# Substitutions in a minibinder against bacterial pyridoxamine 5'-phosphate oxidase

Target sequence: MVLATSKNNRVTARSVSCILVNSKIYFQTDKTFLKYDQIKHNPNVALCVDNFQVEGYAKIKGHPFEEKNKNFIEVFRKEHEGSFNAYSHMRNEVVIEVEPKFITAWKYENGKPFREFLDFENGRAYRKYYDNSK

Starting binder sequence: MRRRRDDDDDDDDADLARLALDAPGAGRSRRRLVYLLELFIARFVLVRAENGGDDDDDWTVDEARRSLSDAQRRYRRFLESDR

Computed backbone of the complex, before any changes:
């Protein structure tokens, strides 16, 4: 997924290796990286993959091998074995949990495009179609 | 600013190196994420439709049930392709 982070009106983005566990999105990173510093000061983030945009709240969950991160490590090892072998043991590695607040999905029905919107904070789900002539 | 990037990062090169390590499975991992997002969305929509929804709800309960069933089938087929 592409992760967007910000601090003091500086917005940056990069690809991160993600997993989805229990309706939350996880990745690991190094505490010395720009994205970590930005998340620490502003936990509001966006993630994008294919036709999905996820707006979420990031939480710093400590080292990948801490007991609270056992579900993360079990799935991450299977999905991203290369990164697991190379980095999950590193002293500065940290798990980031993203709780979705709002999801936008771009979809088609009978060849016609529309957007689905999920607002988890307000418990709403709705659609918007491009053809507004009706 | 002091340097072209801040003194606290060279993470562009590190991020590229991490992506290269995960490249052999990246397409499959992306598809899994997409299927799981579809499943998560379909479950949310069904719970809302079953609880009565409101006037801006675009799903009937039958539509929401079909959507969840379809998302579950797609994810099961994906999991079976990994065996």
């Amino acid at each position: 997924m592409v992760l967007a982070t910000s601090k003091n009106n500086r917005v940056t983005a990069r690809s991160v290796s993600c997993i989805l566990v229990n309706s939350k999105i996880y990745f690991q990173t190094d505490k010395t990286f720009l994205k970590y510093d930005q998340i620490k000061h502003n936990p509001n983030v966006a993630l994008c993959v294919d036709n999905f945009q996820v707006e979420g709240y990031a939480k710093i969950k400590g080292h990948p091998f801490e007991e609270k991160n056992k579900n993360f490590i079990e799935v991450f090892r299977k999905e991203h074995e290369g990164s697991f072998n190379a980095y999950s043991h590193m002293r500065n590695e940290v798990v980031i949990e993203v709780e979705p607040k709002f999801i936008t999905a771009w979809k088609y029905e009978n060849g016609k495009p529309f957007r689905e919107f999920l607002d988890f904070e307000n418990g709403r789900a709705y659609r918007k179609y491009y053809d507004n002539s009706k | 600013m002091r340097r072209r990037r801040d003194d606290d990062d060279d993470d562009d090169d590190a991020d590229l190196a991490r992506l290269a390590l995960d490249a052999p499975g990246a397409g499959r991992s992306r598809r899994r994420l997409v299927y799981l997002l579809e499943l998560f969305i379909a479950r949310f929509v069904l719970v809302r439709a079953e609880n009565g929804g409101d006037d801006d709800d675009d799903w009937t309960v039958d539509e929401a049930r079909r959507s969840l069933s379809d998302a579950q089938r797609r994810y099961r087929r994906f999991l079976e392709s990994d065996r």

All structures and binding effects described here were computed, and none were measured.

## 1. V45→Y/R48→E

Predicted affinity decreased with V45→Y/R48→E in the binder's second helix, so the starting design remained the parent. V45 had only grazed target A125, while R48 had hydrogen-bonded to the backbone of target G123 and lain against R124. The mutant could not be placed reliably, leaving added bulk and reversed charge as possible causes.

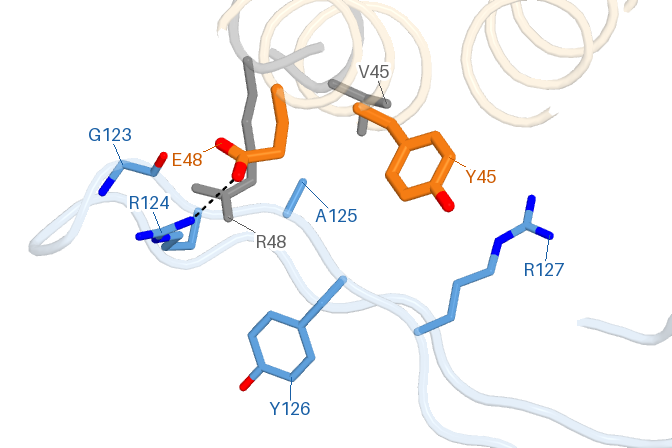
V45→Y/R48→E near target G123, R124 and A125, with old side chains gray, new ones orange and target residues blue. Throughout, dashed lines are the polar contacts of just the one model drawn; the description keeps to bonds found in a majority of the models.

## 2. D22→N/S29→R/F44→H

D22→N/S29→R/F44→H left predicted affinity essentially unchanged, and the parent was kept. In the first helix, N22 lost the hydrogen bond to target S17. In the second, R29 bonded only to the backbone of target E79, and H44 still covered target L118 and F120 but left G123. New packing elsewhere may have compensated.

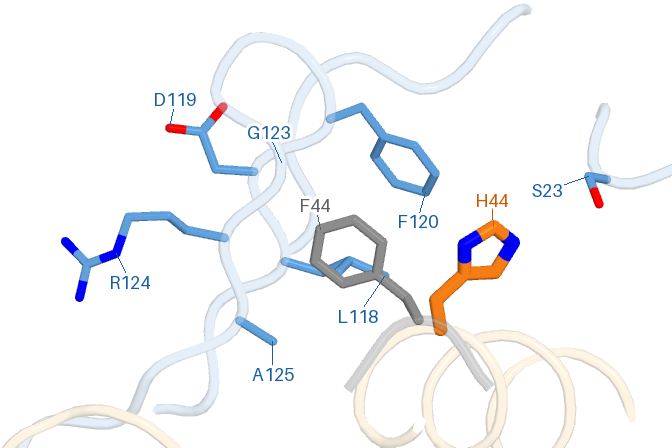
F44→H beside target L118, F120 and G123.

## 3. L19→V/L21→H/V34→Q

The mutant L19→V/L21→H/V34→Q was discarded after predicted affinity decreased. In the first helix, V19 still touched target S15, and H21 added a hydrogen bond to target Y87. In the second, Q34 exchanged packing on target V49 for hydrogen bonds to D50 and N51. These bonds may not have repaid the cost of removing water from the new polar groups.

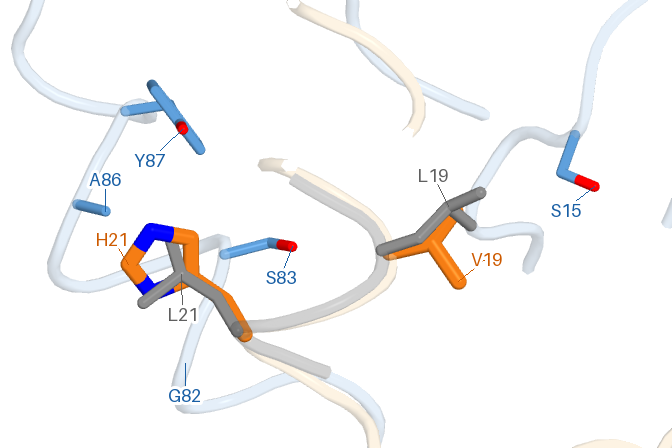
L19→V/L21→H near target S15, G82 and Y87.

## 4. R30→K/R32→H/F40→V

With R30→K/R32→H/F40→V, all in the second helix, predicted affinity decreased, and the parent stood. The arginines had formed salt bridges with target D50 and E79, and F40 had covered target S23, I103 and F120. No dependable pose emerged, but shorter side chains, including a largely uncharged histidine, might have reached these partners poorly.

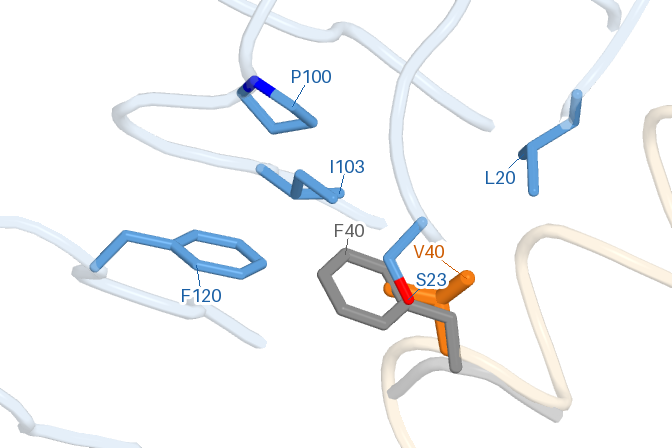
F40→V near target S23, I103 and F120.

## 5. D9→H/D12→A

D9→H/D12→A increased predicted affinity and became the parent. Neither position, in the N-terminal loop and first helix respectively, touched the target consistently before or after. Elsewhere, binder L19 gained target V16 and binder D58 lost target R127, which offered no clear explanation. Less crowding of negative charges, or alanine's preference for helices, may have steadied the binder.

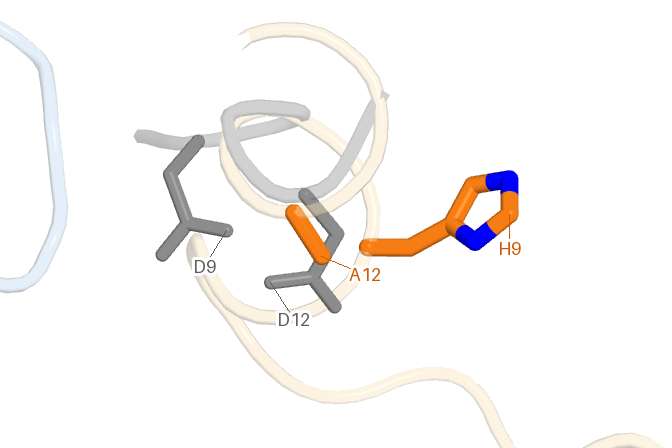
D9→H/D12→A, with the old binder overlaid on the new pose and no target residue near enough to draw.

## 6. D7→E/G53→L

Predicted affinity held steady with D7→E/G53→L, which was not retained. Both loop positions lacked lasting target contacts in parent and mutant, so the larger side chains apparently found nothing to engage.

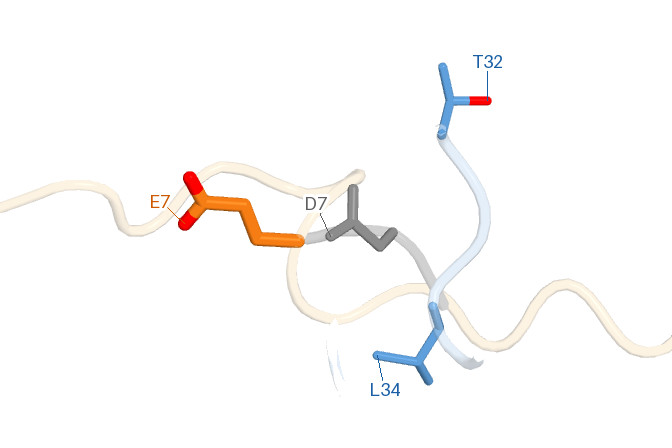
D7→E with target T32 and L34.

## 7. R18→A/L19→T/F40→Y

R18→A/L19→T/F40→Y decreased predicted affinity sharply and was dropped. In the first helix, R18 had lain against target F33 and Y87 while pairing with E93, and L19 had touched target S15 and V16. Alanine could supply neither arginine's reach nor its charge, and Y40 added a hydroxyl to a largely nonpolar site in the second helix. Without a trustworthy pose, these remained possible causes only.

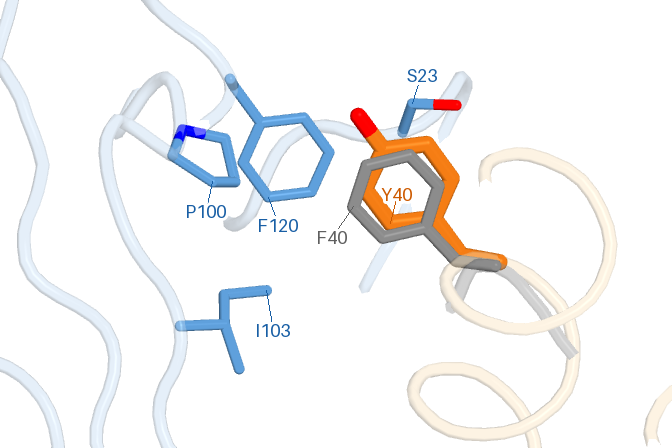
F40→Y near target P100, I103 and F120.

## 8. D6→N/L33→N/F40→L

An increase in predicted affinity followed D6→N/L33→N/F40→L, making it the new parent. Loop residue N6, like the aspartate, had no stable partner. In the second helix, N33 gave up target M1 but kept L20 and hydrogen-bonded to the C18 backbone, plausibly satisfying an exposed polar group. L40 retained target S23 and F120 while releasing P100 and I103. An aromatic ring thus seemed dispensable there, although no substitution was tested alone.

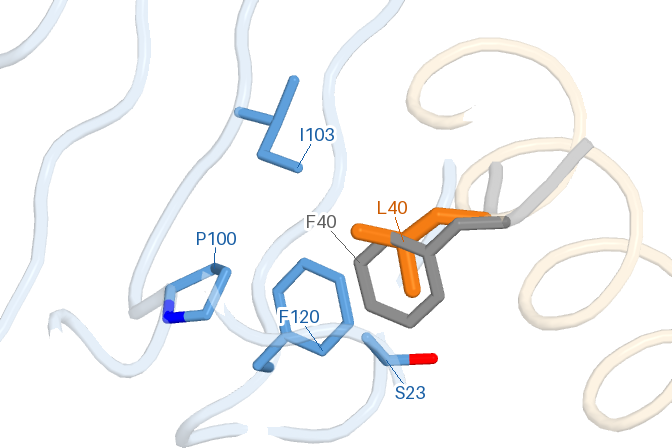
F40→L among target S23, P100, I103 and F120.

## 9. D22→N/D54→V

D22→N/D54→V decreased predicted affinity, so the parent was unchanged. In the first helix, N22 still bonded to target S17 and the S83 backbone but lost the S83 side chain. Loop position 54 had no regular partner with either residue. A neutral amide may have accepted hydrogen bonds less strongly than the carboxylate, though the same substitution had been tolerated in mutant 2.

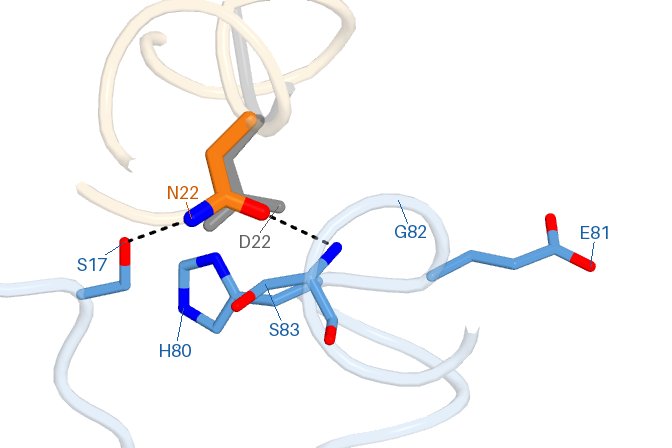
D22→N beside target S17, H80 and S83.

## 10. R4→E/D7→E/D11→F

Predicted affinity decreased steeply for R4→E/D7→E/D11→F, which was set aside. Loop positions 4 and 7 had made no sustained contact, whereas D11 in the first helix had rested on target F33 and L34 and bonded to the L34 backbone. Phenylalanine's side chain cannot form such a bond, making it the likeliest cause, but the mutant's pose was too uncertain to confirm this.

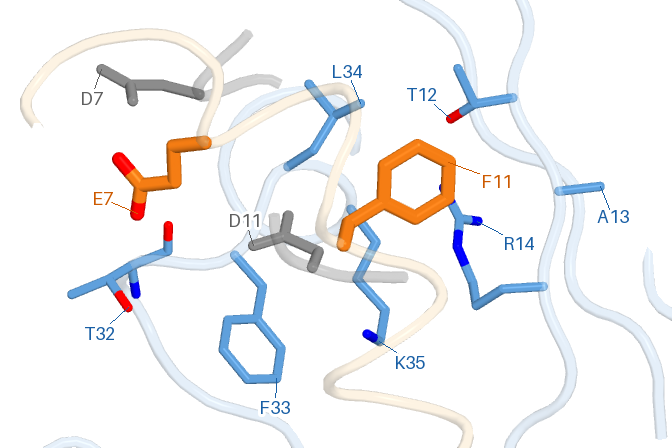
D7→E/D11→F near target F33, L34 and K35.

## 11. D7→E/L36→Q

D7→E/L36→Q made no appreciable difference to predicted affinity and was not adopted. E7 in the loop merely brushed target R10. In the second helix, Q36 lay against target L20 as leucine had, presumably through its methylene groups, although binder S29 lost its hydrogen bonds to target E79.

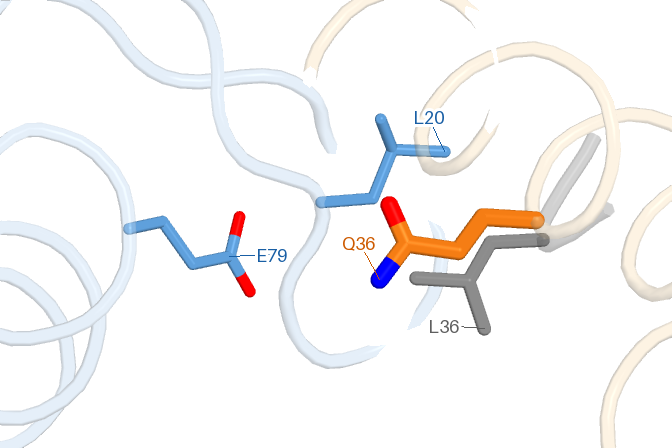
L36→Q with target L20 and E79.

## 12. D7→E/R48→A/D54→V

With D7→E/R48→A/D54→V, predicted affinity increased, and this mutant replaced the parent. E7 stayed clear of the target. In the second helix, A48 surrendered arginine's hydrogen bond to target G123. In the following loop, V54 now packed on target A125, and binder G53 formed a backbone-to-backbone hydrogen bond with that strand residue. Since V54 had found no partner in mutant 9, shortening residue 48 may have let the loop approach.

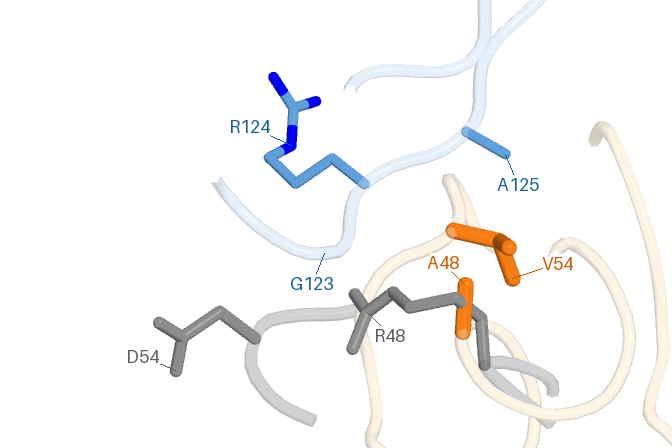
R48→A/D54→V beside target G123, R124 and A125.

## 13. R4→E/L36→Q

R4→E/L36→Q barely altered predicted affinity, leaving the parent in place. Loop position 4 remained unengaged despite its reversed charge, and Q36 in the second helix again preserved contact with target L20. Binder R28 and S29 lost bonds to the target E79 side chain without evident cost.

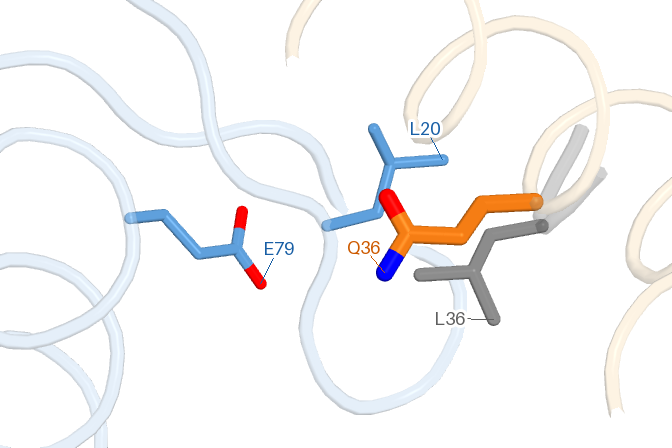
L36→Q near target L20 and E79.

## 14. L19→I/F44→Y

Predicted affinity was similar after L19→I/F44→Y, which was not carried forward. I19 in the first helix reached target V16 as well as S15. Y44 in the second kept ring packing on target L118 and F120 and added hydrogen bonds to the D119 and R124 backbones, perhaps only replacing bonds to water.

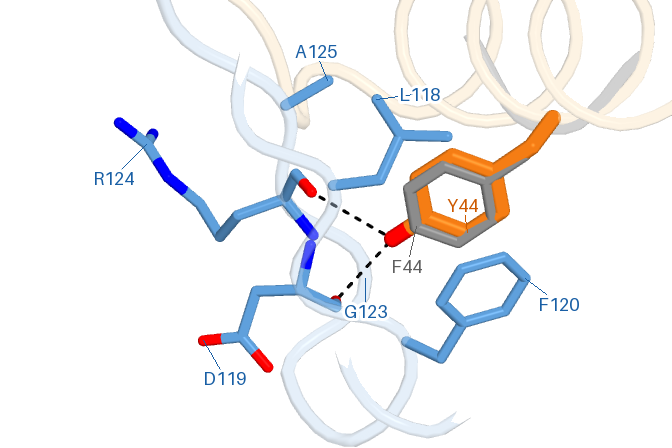
Target L118, D119, F120 and R124 around F44→Y.

## 15. L21→M/G53→E

The mutant L21→M/G53→E matched the parent in predicted affinity and did not replace it. M21 in the first helix kept nonpolar contact with target G82 and Y87 and extended to A86. Loop residue E53 preserved the backbone bond to target A125 and added a salt bridge with R124, possibly too exposed to contribute much.

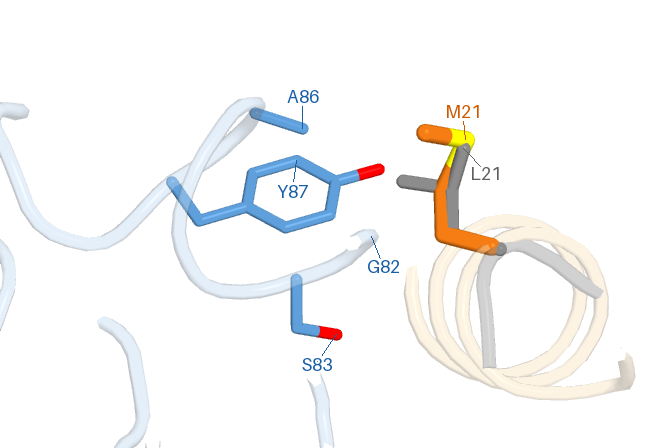
L21→M against target G82, A86 and Y87.

## 16. L36→Q/G53→L/D55→P

L36→Q/G53→L/D55→P also left predicted affinity level, and the parent was retained. Q36 in the second helix still met target L20. In the loop, L53 packed on target G123 and R124, and P55 on target Y126, where aspartate had only skimmed A125. The backbone bond from residue 53 to target A125 persisted, suggesting that it did not require glycine.

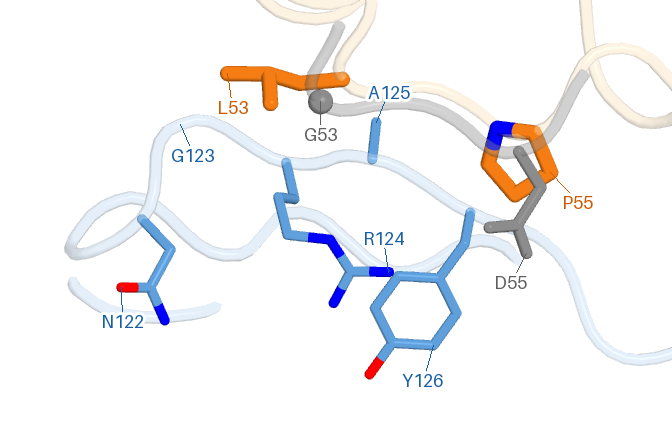
G53→L/D55→P along target G123, R124, A125 and Y126.

## 17. D22→N/I41→Y

Predicted affinity decreased with D22→N/I41→Y, which was rejected. N22 in the first helix kept aspartate's contacts. Y41 in the second retained target F52, I103 and L118, reached A105 and hydrogen-bonded to E116. The contacts did not explain the decrease, though the lost charge or a bulky polar ring in a hydrophobic site could have contributed.

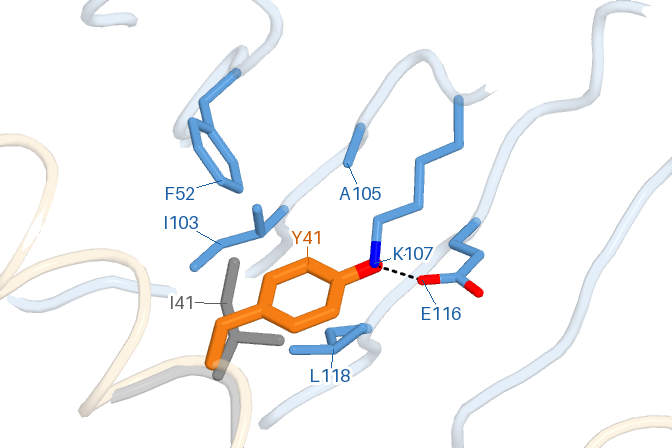
I41→Y among target F52, I103, E116 and L118.

## The final design and the target's preferences

Mutant 12 was the best design, with a large increase in predicted affinity over the start and a confidently modelled interface. It carried D6→N/D7→E/D9→H/D12→A/L33→N/F40→L/R48→A/D54→V.

Final binder sequence: MRRRRNEDHDDADADLARLALDAPGAGRSRRRNVYLLELLIARFVLVAAENGGVDDDDWTVDEARRSLSDAQRRYRRFLESDR

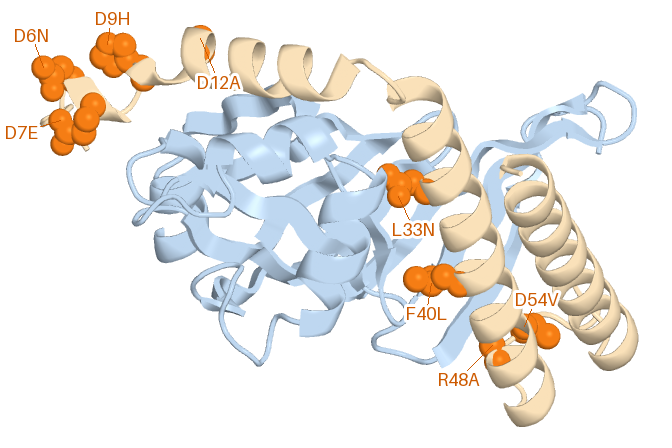
The final complex, with the target pale blue, the binder pale orange and side chains differing from the start as orange spheres.

The predictions favored nonpolar side chains along the second helix: binder V34, L37, L40, I41 and F44 covered target L20, V49, F52, I103, L118 and F120. Beside them, N33 bonded to the target C18 backbone, and binder R28, R30 and R32 paired with target E79 and D50. In the first helix, the favored design kept D11 at the target L34 backbone, D15 at target K35, R18 at target E93, D22 at target S17 and S83, and a nonpolar residue 21 against target Y87. A small residue 48 with V54 brought the loop against target A125, while binder D58 and W59 lay along the same strand.

Binder positions 36, 44 and 53 tolerated alternatives, but extra contacts did not reliably increase predicted affinity. The predictions argued most strongly against combinations that removed R18 or put phenylalanine at position 11, and also against those with valine or tyrosine at 40, tyrosine at 41, or polar residues at both 21 and 34. Because substitutions were always combined, these preferences remained inferences.